A nanobody against an IrrE N-terminal-like domain

How does a binder fit a surface where acidic side chains sit among histidines and hydrophobic groups? Covering the hydrophobic groups is generally favorable, but taking water away from a charge is costly unless a partner replaces it. That is the problem posed by the helices and loops of our target, an IrrE N-terminal-like domain-containing protein from Cytophagales.

Here is the target: MFSLFRSKSAAVDTALVDQLIAFVRGTGLEVREAPTPADTFLPGLLIEQGQLVVDRRRLRYPGDILHEAGHLAVVPAAERAGLGSNIAHYRTESEAQGDEIAAQLWSYAAILAIGLPATVVFHSEGYHGHSEWLTGSYASGVYPGLPLLVWMGLTTAESFPQMTRWLRA

And here is the starting nanobody: EVQLVESGGGLVQTGDSLRLSCAASGSTSFLYAYAWFRQAPGKQRELVARVRRPGSIDYADFAKVRFTISRDTAKQTVYLQMSSLRPEDTAVYYCAVRLSLNKYWGQGTQVTVSS

Backbone model:
Amino acid sequence: MFSLFRSKSAAVDTALVDQLIAFVRGTGLEVREAPTPADTFLPGLLIEQGQLVVDRRRLRYPGDILHEAGHLAVVPAAERAGLGSNIAHYRTESEAQGDEIAAQLWSYAAILAIGLPATVVFHSEGYHGHSEWLTGSYASGVYPGLPLLVWMGLTTAESFPQMTRWLRA
Amino acid sequence: EVQLVESGGGLVQTGDSLRLSCAASGSTSFLYAYAWFRQAPGKQRELVARVRRPGSIDYADFAKVRFTISRDTAKQTVYLQMSSLRPEDTAVYYCAVRLSLNKYWGQGTQVTVSS
Repeated sequence: MFSLFRSKSAAVDTALVDQLIAFVRGTGLEVREAPTPADTFLPGLLIEQGQLVVDRRRLRYPGDILHEAGHLAVVPAAERAGLGSNIAHYRTESEAQGDEIAAQLWSYAAILAIGLPATVVFHSEGYHGHSEWLTGSYASGVYPGLPLLVWMGLTTAESFPQMTRWLRA
Repeated sequence: EVQLVESGGGLVQTGDSLRLSCAASGSTSFLYAYAWFRQAPGKQRELVARVRRPGSIDYADFAKVRFTISRDTAKQTVYLQMSSLRPEDTAVYYCAVRLSLNKYWGQGTQVTVSS
């Protein structure tokens, strides 16, 4: 009976987190499970030296694992290993805007490849917000950011949401 | 260029309330995590509150009851409503945001709570 293993903090689904971590490792990204500071921008998640650090005790939103993996995936490989907590501006602002929309679409392809509902990554939280617009677009076959993923060499317009590569070279 | 401007700090008395504002300008459409941090003299910077899209909110333990973070997406502004202020809340309060992996910090606004 797995209810004995749920922590009193946030009831994080261990099986879901295992699935997400396994997928990210399967792409070639490094994932470490280790304590994170209490003051990370996303609870229980940190990027260090191009690796994703996951702290299950602090993690509140398992789908953020895929979103952060997407950010690592869409950065050029030569720049990826240097990503971490002490660099305020690693990419130009224009590059970072493209990275954000590309990472969102990447995480959509990832959740479909895993075979889980898109709501794992794209919560509708009740603001008229960007997230609900994106999931509505994706569900109708409209993919903001697809030209970026194609330009990065990760997919084709014809094959998406099937990816040909998960990590930008 | 993303820029953050904090305002609303000042000198107040124990028990007072104060509302801090953080206005973001520049490429704000893809900002997805806003946070307030504070740094008292001689202490390390610490998280006060954060809001991520779409509406997830986390508070440090000291802030849970007395402080409220909120955002006005039309104005690209994040607020920190502070109530029942205490001398230990005296600090420089910083707004911070993320755009992809880039982190942007405001200049900070001083809050001083006198006994």

Every complex we discuss is a computed model, and every outcome is a prediction rather than a measurement. Residues are numbered sequentially along each chain, not by an antibody scheme. Each step makes one replacement in the best design so far, which we call the parent sequence.

1. We begin in CDR3 with N102→S. The asparagine rests against target H89 and hydrogen-bonds to the backbone of target Y90 and R91. Swapping in serine is predicted to leave an equally good binder, so the parent sequence stays. Serine only grazes this loop, which suggests that the asparagine's bonds add little net benefit.

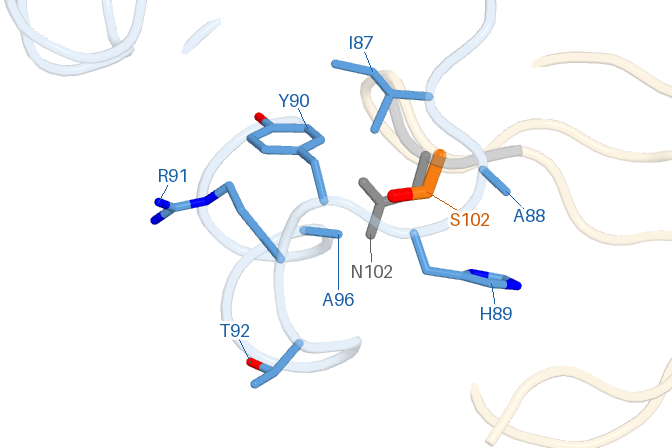
N102→S beside target H89, Y90 and R91, with the old side chain gray, the new one orange and target residues blue. Only one of the repeated predictions is pictured each time, with dashes for its possible hydrogen bonds; the text follows the consensus of the predictions, so the two can differ.

2. Next door, K103→E reverses a charge. The lysine lies against target F41 and makes hydrogen bonds involving backbone atoms with target S85, A88 and H89. This replacement strengthens predicted binding, and we carry it forward. Glutamate merely brushes F41, but binder R45 gains a salt bridge to target D39, and binder R53 meets target H67. The benefit may come from this wider adjustment.

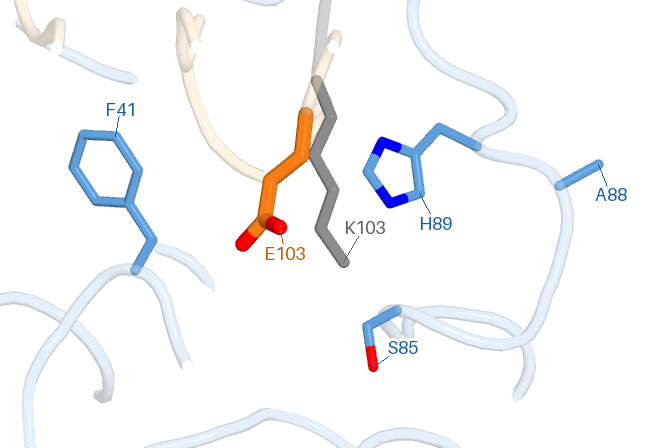
K103→E with target F41, S85, A88 and H89.

3. In CDR2, R52→M replaces an arginine that contacts target L42 and Y61 and forms salt bridges with target D64 and E125. Modelled affinity is maintained, and the parent sequence stands. Methionine settles against target L42 and P43, so hydrophobic contact may make up for the lost charge pairs.

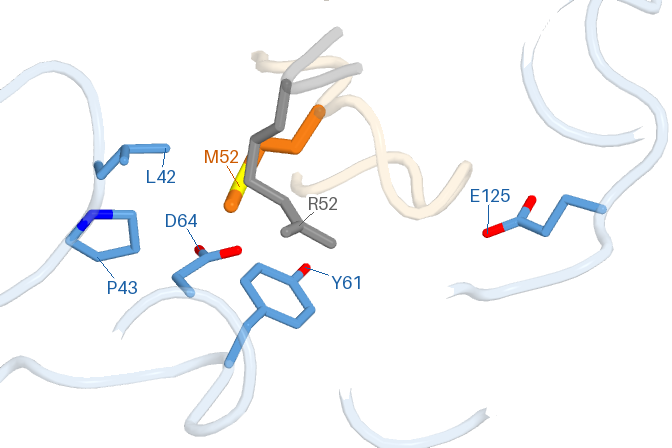
R52→M with target L42, P43, Y61, D64 and E125.

4. R98→G removes a CDR3 side chain that leans on target F41 and forms a salt bridge with target E68. Predicted affinity goes down sharply, and we keep arginine. The variant cannot be placed reliably on the target, so we have no new contacts to read. Presumably both interactions are missed, and glycine may also loosen the loop.

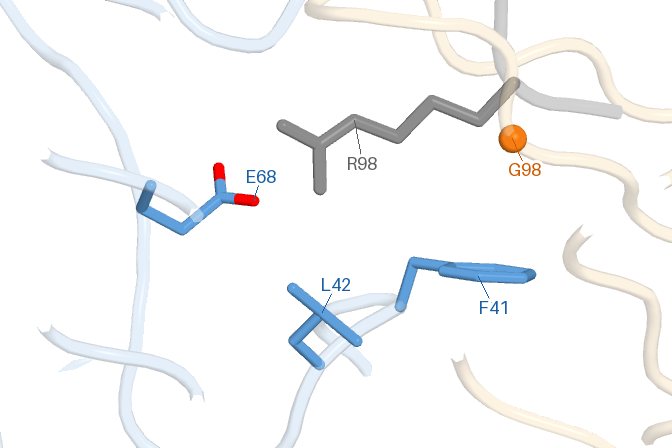
R98→G with target F41, L42 and E68.

5. S56→G trims a CDR2 serine that only skims target H123 and E125. In this variant, predicted recognition of the target is intact, and the parent sequence is unchanged. Glycine still grazes H123 while contacts elsewhere shuffle. The serine side chain seems to contribute little.

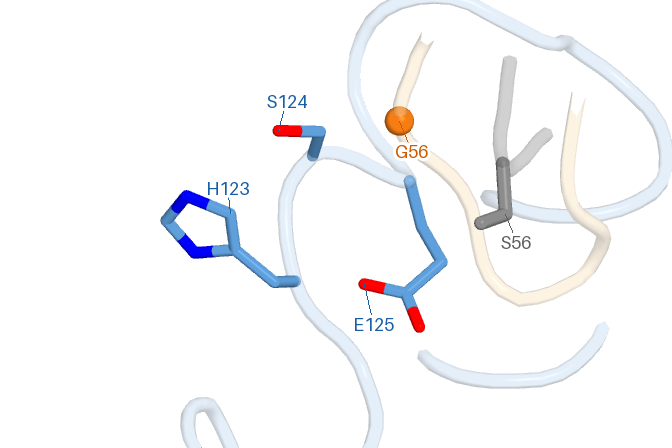
S56→G near target H123, S124 and E125.

6. In CDR1, Y32→D replaces a tyrosine that now makes only glancing contact with target E100. Against the target, the variant is predicted to perform on par with the parent sequence, which we retain. Aspartate touches E100 and sits close to the like charges of both that residue and target E68. Other changes, such as binder F30 meeting target I101, may offset the repulsion.

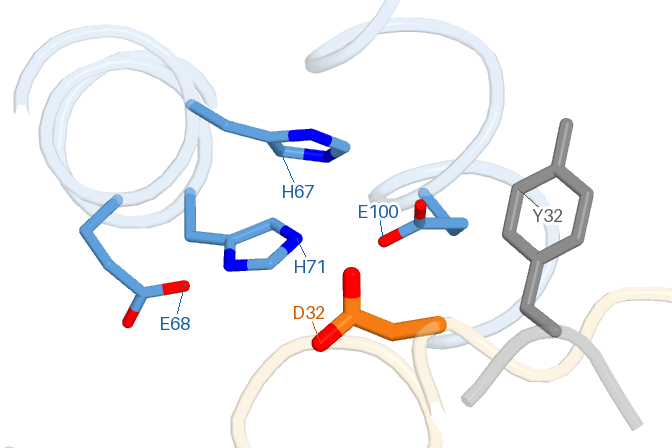
Y32→D with target H67, E68, H71 and E100, the old binder laid onto the new pose.

7. Back in CDR3, L101→I moves the branch point of a side chain nestled against target H71 and L83. Swapping in isoleucine is expected to give a stronger binder, and it joins the parent sequence. It keeps both contacts and adds target Y90 and R91, while binder N102 gains a hydrogen bond to the Y90 backbone. With hydrophobicity so similar, shape is the likely explanation.

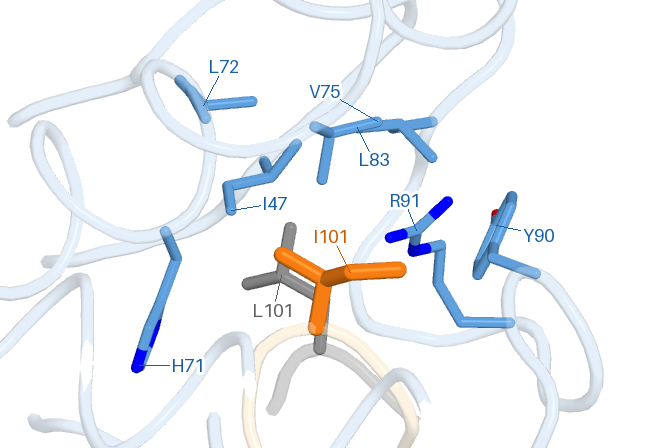
L101→I among target H71, L83, Y90 and R91.

8. P54→L replaces a CDR2 proline resting on target H130. The replacement strengthens computed binding, and we adopt it. Leucine reaches target H67, Q104 and F122, and its backbone hydrogen-bonds to target S131 and the backbone of target H123. It probably fills this space better, and unlike proline it has a backbone NH to donate.

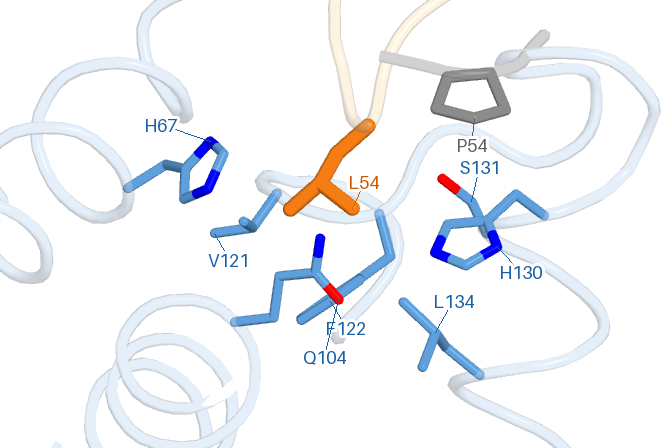
P54→L with target H67, Q104, F122, H130 and S131, the old binder laid onto the new pose.

9. With Y32→L we revisit the CDR1 tyrosine, which by now touches and hydrogen-bonds to target E93. Predicted affinity holds steady, so tyrosine stays. The leucine's backbone bonds to target Y127, as does binder R71, while binder S29 loses its bond to target Q97. Since both aspartate and leucine are tolerated, this position appears undemanding.

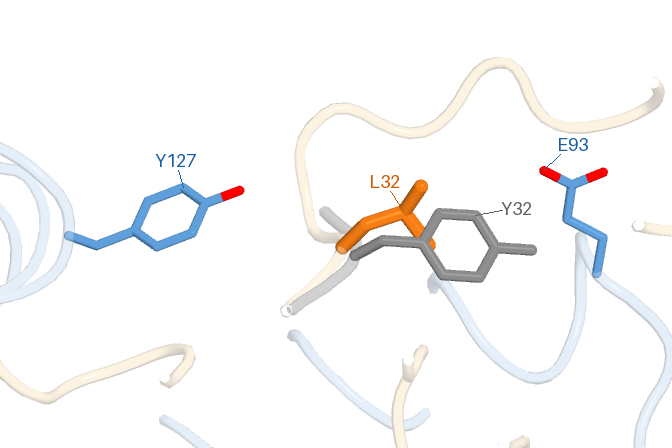
Y32→L with target E93 and Y127.

10. Y59→L changes a CDR2 tyrosine that scarcely reaches target R60. Predicted affinity goes down, and we set the variant aside. Leucine has no lasting target contact. The bond from binder S29 to target Q97 disappears, but it does so harmlessly in step 9, so the contacts do not explain this result.

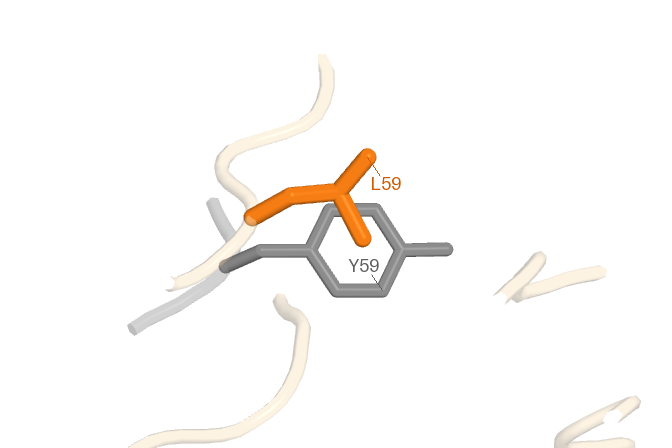
Y59→L, with no target residue close enough to be drawn.

11. Beside it, D58→M replaces an aspartate that touches and hydrogen-bonds to target Y61. In this variant, modelled recognition is far poorer, and aspartate remains. Methionine lies against target P43, R60 and Y61, while binder R50 loses contact with P43. Touching more residues apparently cannot make up for losing a short, acidic hydrogen-bond partner.

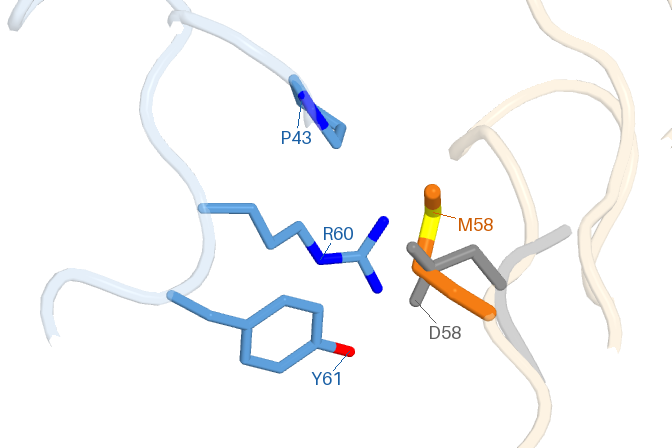
D58→M with target P43, R60 and Y61.

12. L99→Y enlarges a CDR3 leucine lying along a target helix at A96, Q97 and E100. The variant is predicted to perform worse than the parent sequence and is dropped. Of those three contacts, tyrosine keeps only A96, and binder L54 loses target H67. The rigid ring probably fits this helix less well.

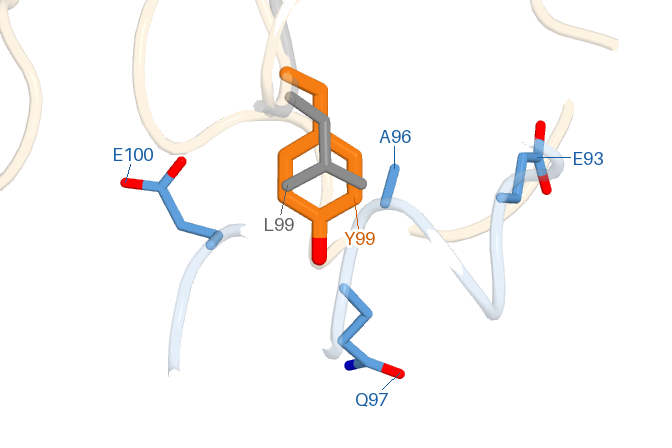
L99→Y with target E93, A96, Q97 and E100.

13. In CDR1, Y34→W enlarges a residue that only brushes target F41. Swapping in tryptophan is predicted to leave a weaker binder, so we keep tyrosine. Contact with F41 remains marginal, while binder F30 gains contacts and binder E1 and R45 lose some. The effect may be indirect, through the nanobody's own packing.

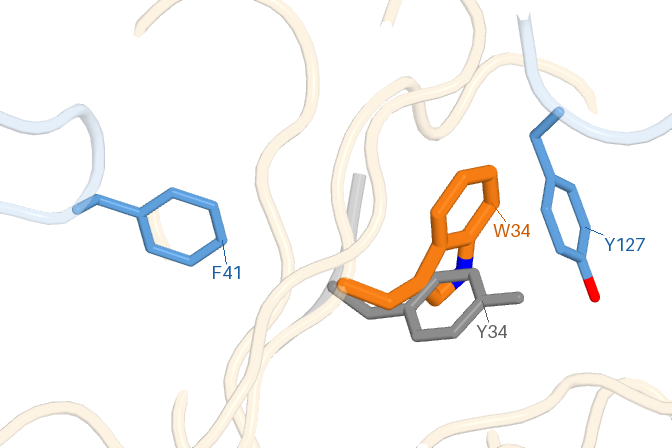
Y34→W with target F41 and Y127.

14. V51→T puts a hydroxyl on a CDR2 residue with no persistent target contact. The replacement weakens predicted binding and is not kept. Threonine just reaches target Y127, and neighboring binder R52 loses target L42. Perhaps a polar group disturbs the support beneath the loop, though the contacts cannot establish that.

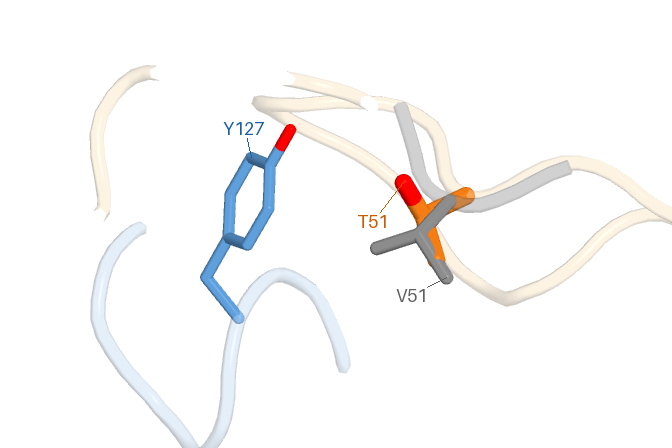
V51→T near target Y127.

15. R98→G now comes up in the current parent sequence, where arginine still meets target F41 and pairs with target E68. Computed affinity worsens greatly, and arginine stays. Glycine hardly reaches F41, the salt bridge is gone, and binder A35 and R50 lose their packing against F41 too. Together with step 4, this suggests that arginine holds a larger patch together.

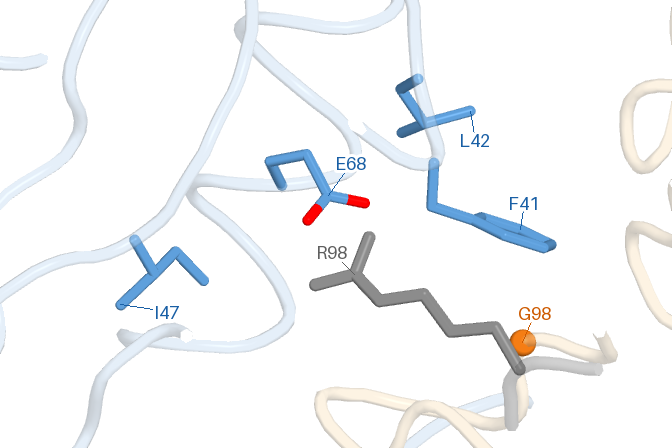
R98→G with target F41, L42, I47 and E68.

16. Y34→M puts a flexible chain in place of the tyrosine that skims target F41. Predicted recognition is far poorer, and the parent sequence stands. Methionine also just skims F41, but the nanobody shifts on the target: binder R52 leaves target L42, and binder L54 leaves target H67. Given the tryptophan result, tyrosine's particular shape may help position the binding loops.

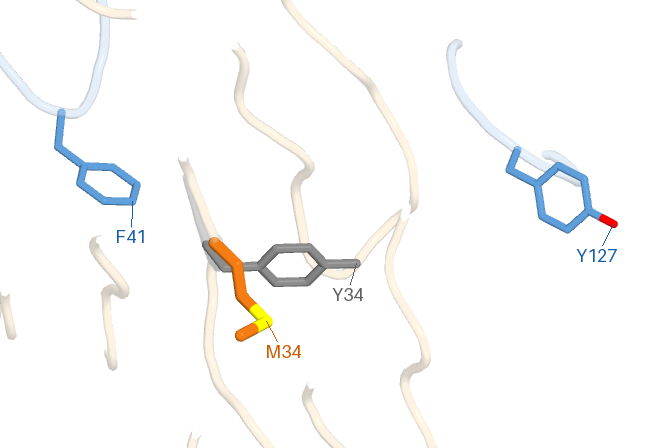
Y34→M with target F41 and Y127.

17. L54→R introduces a charge where leucine contacts target H67, Q104 and F122 and bonds through its backbone to target H123 and S131. The variant is predicted to perform far worse than the parent sequence, so leucine remains. Arginine keeps the S131 bond and lies against target S131 and L134, but loses the other contacts. This partly hydrophobic spot seems ill suited to a long, charged side chain.

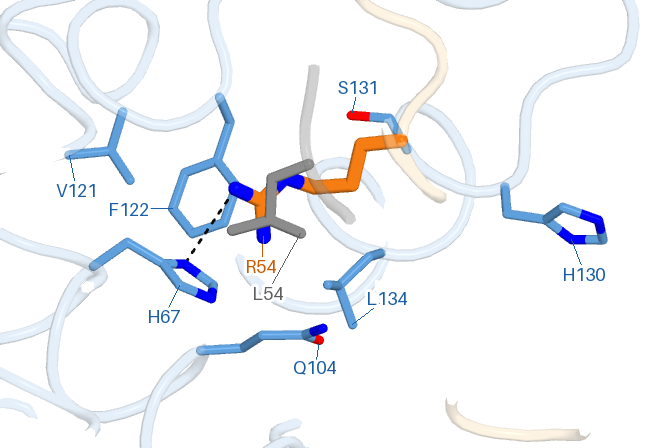
L54→R with target H67, Q104, F122, S131 and L134.

The best design overall carries P54→L/L101→I/K103→E. It is predicted to bind far better than the starting nanobody, and its interface is modelled with confidence.

Here is its sequence: EVQLVESGGGLVQTGDSLRLSCAASGSTSFLYAYAWFRQAPGKQRELVARVRRLGSIDYADFAKVRFTISRDTAKQTVYLQMSSLRPEDTAVYYCAVRLSINEYWGQGTQVTVSS

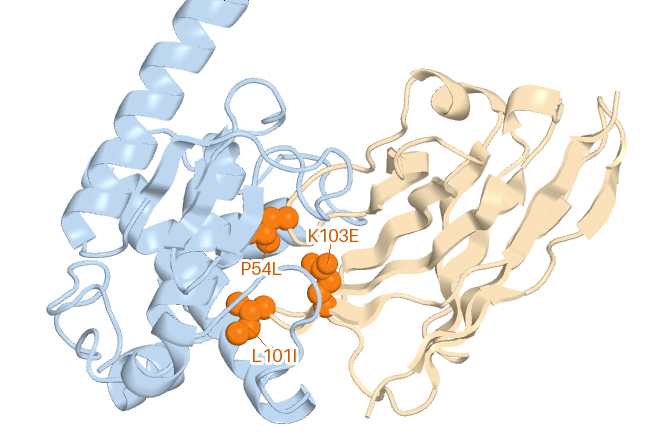
The whole final complex, with the target pale blue, the binder pale orange and the side chains that differ from the start as orange spheres.

So what does this target want? The predictions favor arginine at binder position 98, pairing with target E68 and joining binder A33, A35, R50 and A96 around target F41. They favor aspartate at binder 58, hydrogen-bonded to target Y61. They also favor well-fitted aliphatic side chains on the binder: leucine at 54 against target H67 and F122, leucine at 99 along the helix bearing target A96, and isoleucine at 101 among target H71, L83 and Y90. Glutamate is preferred to lysine at binder 103, although it touches little.

Binder positions 32, 52, 56 and 102 tolerate the replacements tried. The models argue against glycine at 98, methionine at 58, arginine at 54 and tyrosine at 99. They also favor keeping binder Y34, V51 and Y59, where replacements lower predicted affinity even though these residues make little or no contact with the target.